Interviewer: The target is the citrate lyase subunit beta-like protein from Cupriavidus basilensis.

Target sequence: MAAAAIARSYLFVPANRPERFAKANASGAHAVILDLEDAVSDKDKCRARGLLEAYLANGGSGMVRINATQTEWFEGDVRLGREQGVTGIVLPKAESAADVALVARHLRARR

Starting nanobody, numbered sequentially: QVQLQESGGGLVQAGGSLRLSCATSTHTFSTYLMAWFRQAPGKEREFVAVLRGFDGSTDYANSVKNRFTISRDNAKNTVYLQMNSLKPEDTAVYYCAASTIIQIGGRAELYNNWGQGTQVTVSS

The predicted pose of the binder on its target:
Amino acid sequence: MAAAAIARSYLFVPANRPERFAKANASGAHAVILDLEDAVSDKDKCRARGLLEAYLANGGSGMVRINATQTEWFEGDVRLGREQGVTGIVLPKAESAADVALVARHLRARR
Amino acid sequence: QVQLQESGGGLVQAGGSLRLSCATSTHTFSTYLMAWFRQAPGKEREFVAVLRGFDGSTDYANSVKNRFTISRDNAKNTVYLQMNSLKPEDTAVYYCAASTIIQIGGRAELYNNWGQGTQVTVSS
């Protein structure tokens, strides 16, 4: 009973579908994850990042699932963590504290 | 997919101490975030403490600073909350939570694994 009331679902939205971001945020889901990883084909990942960048630049917010550290998209994706609207990052298949700390550094504000 | 089980709650007089434990499944969260939240009747769940496995840093809610300590034992896959100088306003169900979302704040919606809770009651 209490466990079910505590559990929340996340709504994953493909980052190459920016027309869906506002509807997802209005859906009543506990949180929305804007996804550059599984929901986006390899050929579209760079374009999807550009669409997500535009959304964030226009005051958008949300959590972002980026591509894994071993992929060619990681370096571009992880920089999104510096955008003010990014509240958290999902890093698939993180295997070390160093990888997590690297991603977290992009989220940290600098003075 | 990760299972969390809290224990160590109970009834204690004001000024007393308790240590809560949060046992995790065979998978350690030493790399990610582990946190304690609490919920008093009729209130929203509130942040208590966080331990960030990736750099060892901790943070606490102002209401518990200098009284509560979050810690871990990686060999036992267990996170602890040492609660000292307990007050009646600390009475709540305490929840252990874990996040696979990399973050630095204590927002409950960013934690995707939760335990069932353990009751702490502090009497005057």

Designer: All structures and binding effects here are computed predictions, not experimental findings.

Interviewer: Give a verdict on the binder mutation I101V: tighter, looser, or the same?

Designer: Much looser, by prediction. Ile101 in CDR3 rests against the target's Tyr10, Met63 and Gly88. Valine is a carbon shorter and may underfill that space, and the variant has no reliable bound structure. The parent sequence stays.

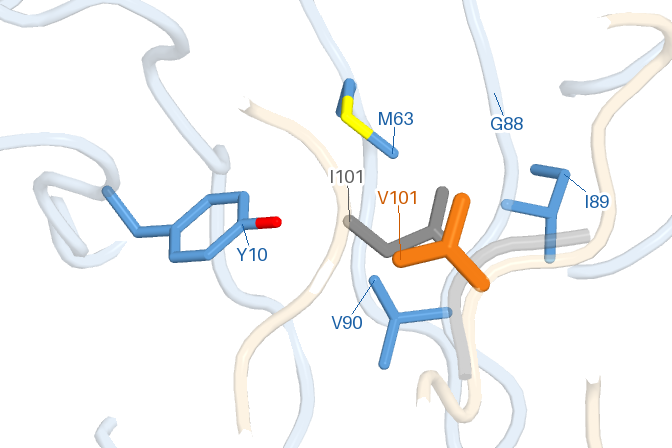
I101V is shown with the old side chain gray, the new one orange, and target residues including Tyr10, Met63 and Gly88 blue. In every panel, a dashed line is a polar contact in that particular model; only those that persist from model to model count as bonds in the text.

Interviewer: If we swap in Q103S, does the binder hold on any differently?

Designer: Yes, it is predicted to hold far better. Gln103 in CDR3 only grazes the target's Thr87 and Leu107. Serine grazes those and Gly88, and the binder shifts, perhaps because a smaller side chain lets the loop settle. This becomes the parent sequence.

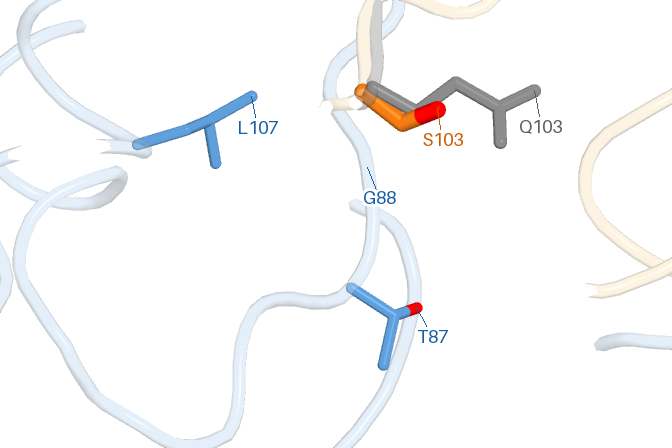
Q103S is shown with target Thr87, Gly88 and Leu107.

Interviewer: Which direction does affinity move with T31N+S57N+L110R?

Designer: Sharply downward in the prediction. In the parent sequence, CDR1's Thr31 touches target Ala97, CDR2's Ser57 hydrogen-bonds to target Arg108, and CDR3's Leu110 lies against target Met63 and Thr87. The variant cannot be placed with confidence. Putting a charge beside methionine may be costly, but any of the three could be responsible.

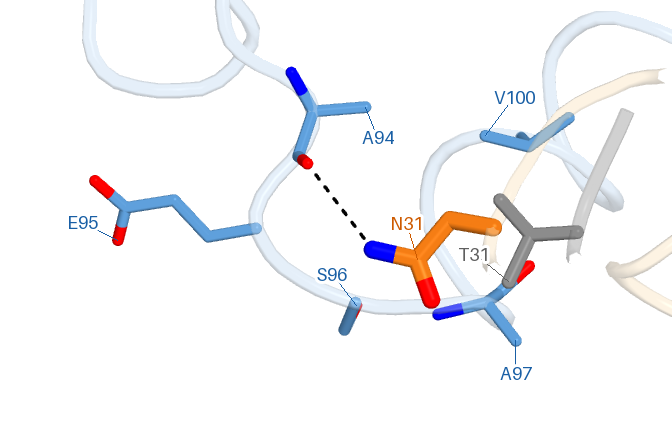
T31N is shown with target Ala94, Ala97 and Val100.

Interviewer: Would you expect Y111L to destabilise the complex?

Designer: Yes, I expect it to, severely. CDR3's Tyr111 hydrogen-bonds through its backbone to target Tyr10. Leucine could in principle do the same, so that contact doesn't explain why no convincing complex emerges.

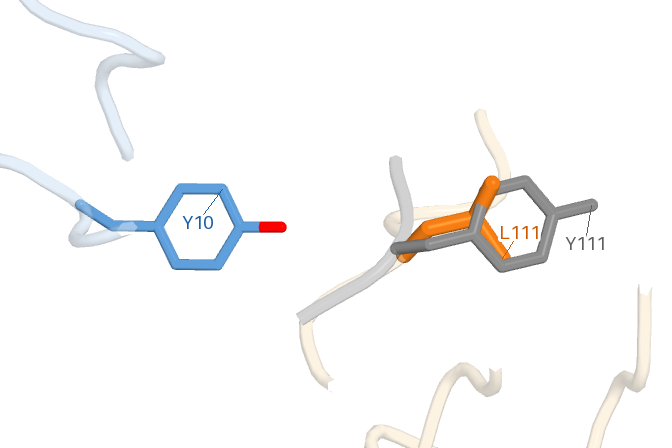
Y111L is overlaid on the parent's pose beside target Tyr10.

Interviewer: Is binding preserved, improved, or reduced following I102L+S103N+N112S?

Designer: Predicted binding is greatly reduced, with no dependable pose. Binder Ile102 pairs backbone to backbone with target Ile89 and nestles among Leu91, Val100, Val103 and Ala104. Leucine branches differently and may fit poorly. However, the variant also enlarges Ser103 and shortens Asn112, which leans on target Tyr10.

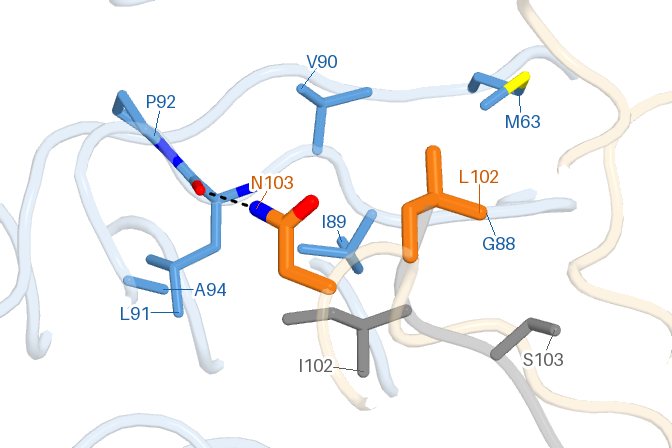
I102L+S103N is shown with target Gly88, Ile89 and Leu91.

Interviewer: What is the verdict on L110W: tighter, looser, or the same?

Designer: Far looser, as modelled. Tryptophan may be too bulky for leucine's place against target Met63 and Thr87, and the binder's position becomes uncertain. Leucine stays.

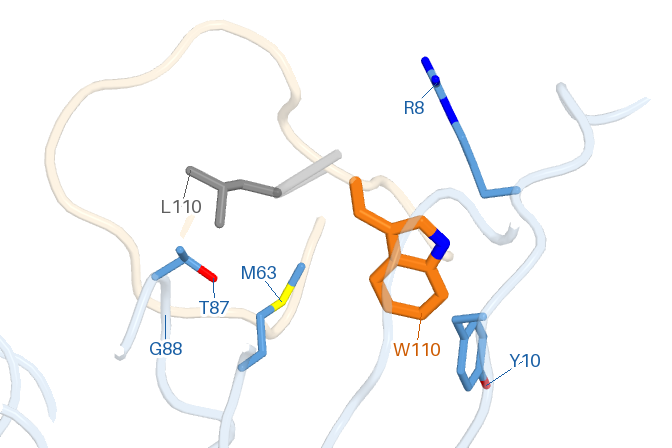
L110W is shown with target Tyr10, Met63 and Thr87.

Interviewer: Does the F54L+I104V variant hold the target any differently?

Designer: Yes, it is predicted to lose much of its hold. CDR2's Phe54 covers the target's helical Val100, Ala101 and Ala104, while CDR3's Ile104 meets target Arg108. Both mutations remove nonpolar surface, which may be why no clear binding arrangement remains.

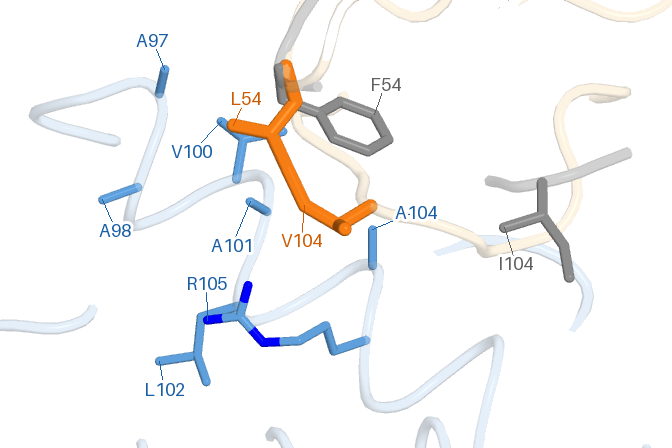
F54L+I104V is overlaid on the parent's pose near target Val100, Ala101 and Ala104.

Interviewer: Which way does affinity move with I104W?

Designer: Upward, by prediction. Where isoleucine meets target Arg108, tryptophan spreads across Ala104, Leu107, Arg108 and Arg111 and hydrogen-bonds to the Ala104 backbone. A broad ring bearing a donor seems to suit this patch. Binder Tyr32 also gains a bond to the backbone of target Ala94, and binder Arg52 no longer sits near the like-charged target Arg108. The mutation is kept.

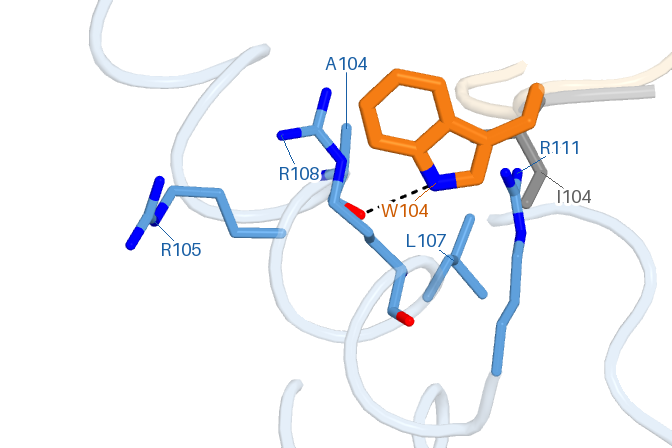
I104W is shown with target Ala104, Leu107, Arg108 and Arg111.

Interviewer: Would you expect F54W+I101V to destabilise the complex?

Designer: No, I expect it to be stabilised. Trp54 extends along the target helix to Ala97, while Val101 keeps target Met63 and Gly88 but loses Tyr10. Binder Ser103 gains a hydrogen bond to the backbone of target Thr87, and the Leu110 backbone gains one to target Tyr10, although binder Thr31 and Tyr32 lose contacts. I101V alone fares badly in the starting sequence, so its effect probably depends on its surroundings. Both mutations carry forward.

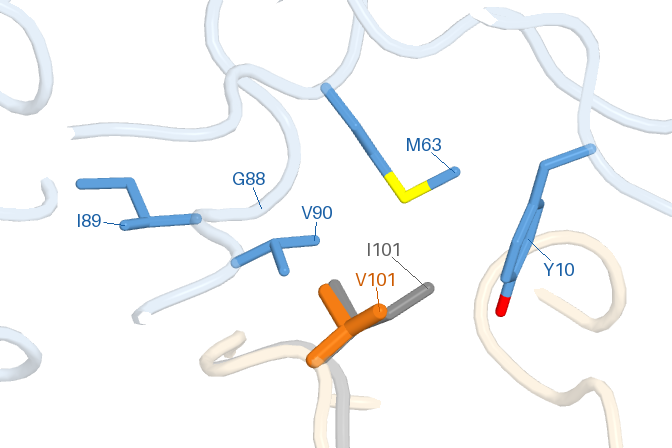
I101V is shown with target Tyr10, Met63 and Gly88.

Interviewer: Is binding preserved, improved, or reduced with I102L+N112D?

Designer: Greatly reduced, in the prediction. Leu102 keeps the backbone bond to target Ile89 and now leans on that residue, but loses Leu91 and Ala104. Binder Trp54 also loses target Ala101. Asp112 still touches target Tyr10 but adds a charge. A poorer fit at 102 is plausible, though neither mutation is tested alone.

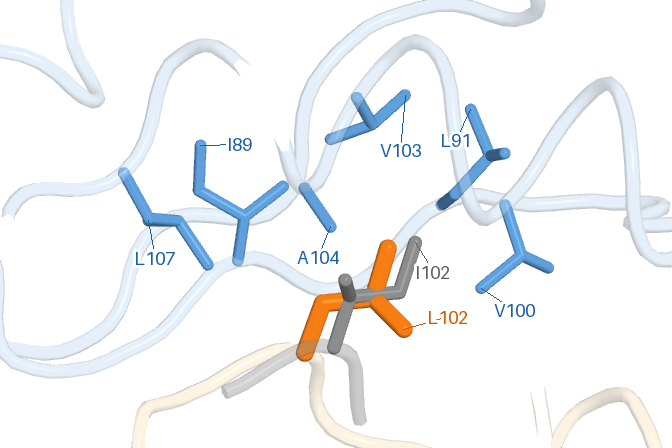
I102L is shown with target Ile89, Leu91, Val100, Val103 and Ala104.

Interviewer: Your verdict on S30V+S99T+G105L?

Designer: Tighter, as modelled. CDR1's Val30 rests on target Ala97, and CDR3's Thr99 hydrogen-bonds to target Tyr10, where the serines make only glancing contact. Gly105 has no steady partner, whereas leucine reaches target Thr87, Ala109, Arg110 and Arg111, possibly using the arginines' nonpolar stems. Binder Asn112 also gains a bond to target Tyr10. The credit can't be divided, and all three join the parent sequence.

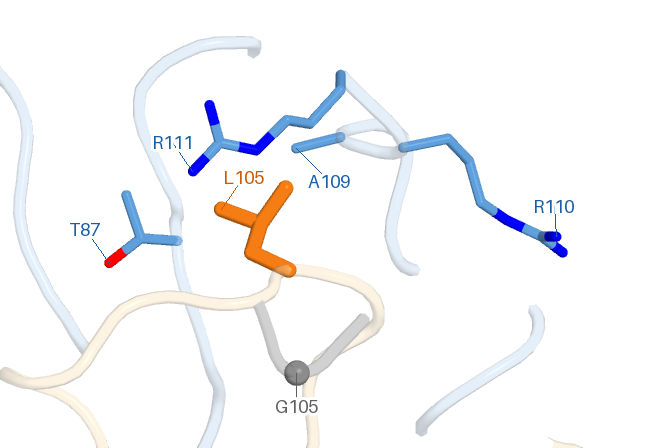
G105L is shown with target Thr87, Ala109, Arg110 and Arg111.

Interviewer: If we swap in G106L+Y111R, does the hold change?

Designer: Yes, the predicted hold is far weaker, with no trustworthy pose. Binder Gly106 has no lasting contact and Tyr111 only brushes target Arg8 and Tyr10, so lost contacts explain little. The loop's shape may be disturbed, or the new arginine may repel target Arg8.

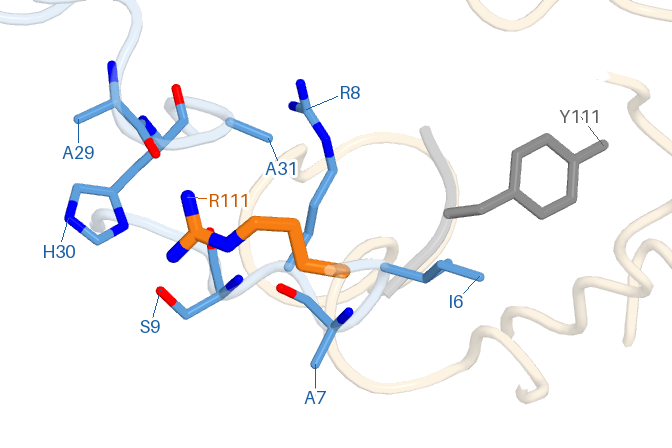
Y111R is overlaid on the parent's pose near target Ile6, Ala7 and Arg8.

Interviewer: Where does affinity go with T99V+S103L?

Designer: Steeply downward, by prediction. Both mutations remove hydroxyls: Thr99 bonds to target Tyr10, and Ser103 to the backbone of target Thr87. Nonpolar side chains cannot replace such bonds, which may be why the variant finds no secure placement.

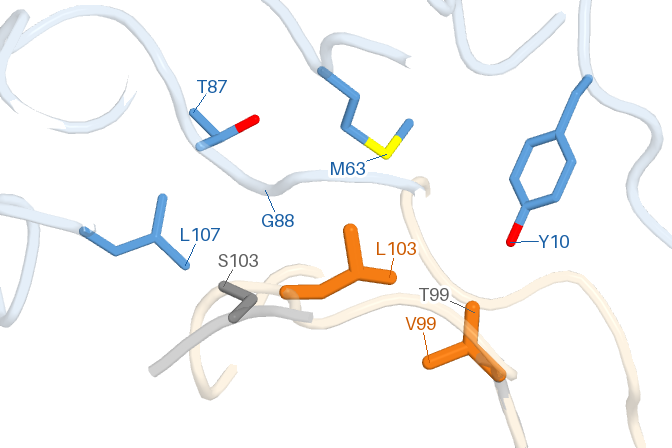
T99V+S103L is overlaid on the parent's pose with target Tyr10, Thr87 and Gly88.

Interviewer: Would S103D+L105E destabilise the complex?

Designer: Yes, it is expected to. Asp103 loses serine's bond to target Thr87. Glu105 trades leucine's broad packing for a hydrogen bond to the backbone of target Arg111. Binder Arg107 picks up the Thr87 backbone, but Val30 and Trp104 lose some packing. Acidic groups seem to gain little here despite the target's nearby arginines.

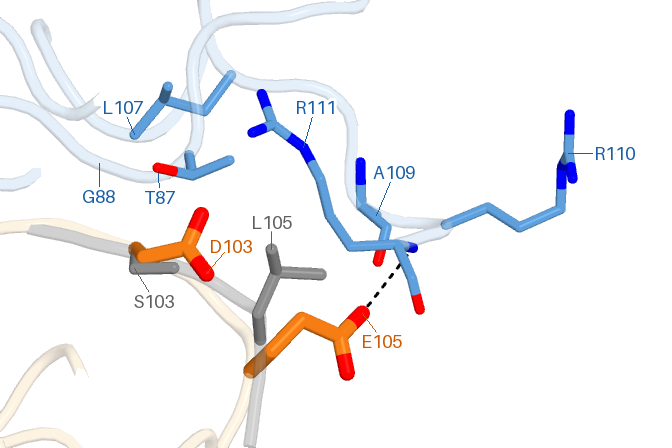
S103D+L105E is shown with target Thr87, Arg110 and Arg111.

Interviewer: Is binding preserved, improved, or reduced following W54Y+S103Q+R107T?

Designer: Computed binding is greatly reduced, and no credible complex forms. Removing binder Arg107 should ease repulsion from target Arg111. But tyrosine offers the target helix a smaller, more polar ring, and glutamine restores the residue that fares much worse than serine earlier. Either could outweigh that relief.

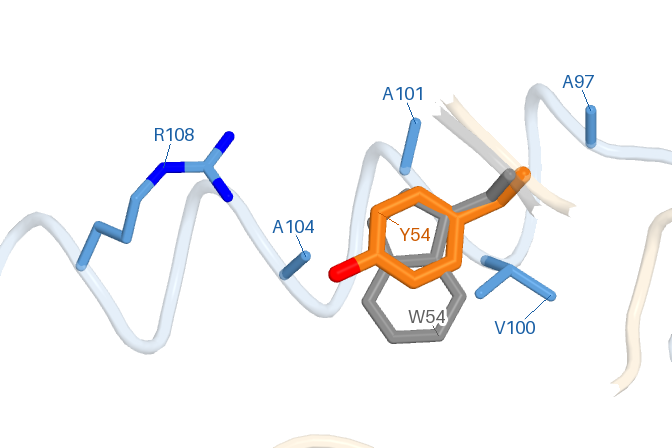
W54Y is shown with target Ala97, Val100, Ala101 and Ala104.

Interviewer: Give a verdict on G106E+L110F: tighter, looser, or the same?

Designer: About the same, by prediction. Glu106 only skims target Arg111. Phe110 keeps the backbone bond to target Tyr10 and the Met63 contact and adds Thr87, while binder Val30 loses target Ala97. The parent sequence stays.

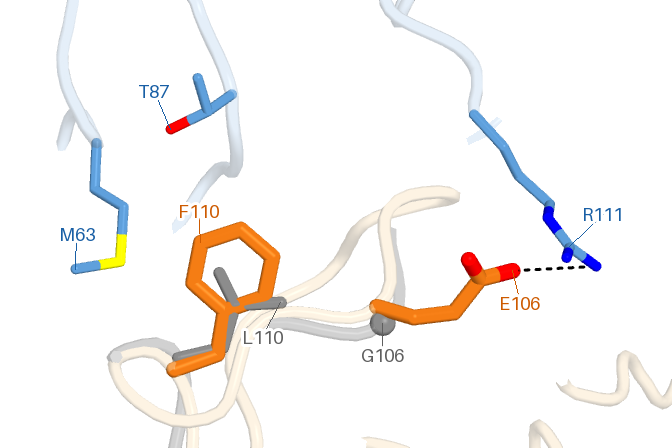
G106E+L110F is shown with target Met63, Thr87 and Arg111.

Interviewer: Which design is best overall?

Designer: The one carrying S30V+F54W+S99T+I101V+Q103S+I104W+G105L. It is predicted to bind far better than the start, with a confidently modelled interface.

Final sequence: QVQLQESGGGLVQAGGSLRLSCATSTHTFVTYLMAWFRQAPGKEREFVAVLRGWDGSTDYANSVKNRFTISRDNAKNTVYLQMNSLKPEDTAVYYCAATTVISWLGRAELYNNWGQGTQVTVSS

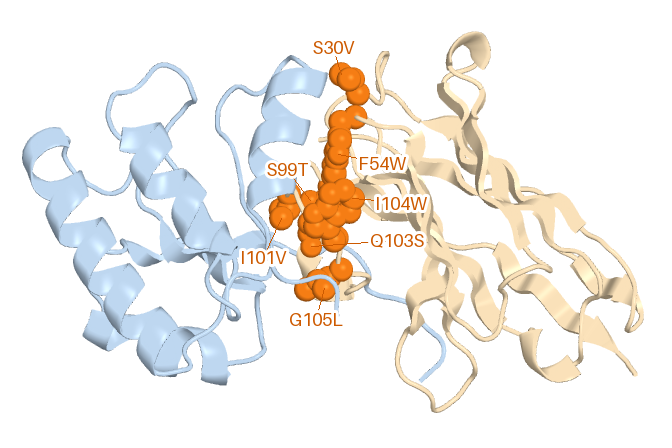
The final complex is shown with the target pale blue, the binder pale orange and the changed side chains as orange spheres.

Interviewer: What does this target want from a binder?

Designer: The predictions favor a largely nonpolar CDR3 edged with hydrogen bonds. At its centre, Ile102 pairs with the backbone of target Ile89 and fills the neighbouring hydrophobic patch, while Val101 and Leu110 cover target Met63. Large side chains are favored on the target's helix and arginine-rich tail, most clearly Trp104, with Trp54 and Leu105 supported only in combinations. Small polar residues suit the rest: Ser103 for the backbone of target Thr87, and Thr99 and Asn112 for target Tyr10. Binder Val30 and Thr31 add packing from CDR1, and framework Arg45, Tyr95 and Trp114 surround target Ile6.

The predictions disfavor larger residues at binder position 103, tryptophan at 110, and replacing Tyr111. Less certainly, since these come only in combined variants, they also argue against leucine at 102, smaller side chains at 54, an acid at 105, and losing the hydroxyl at 99.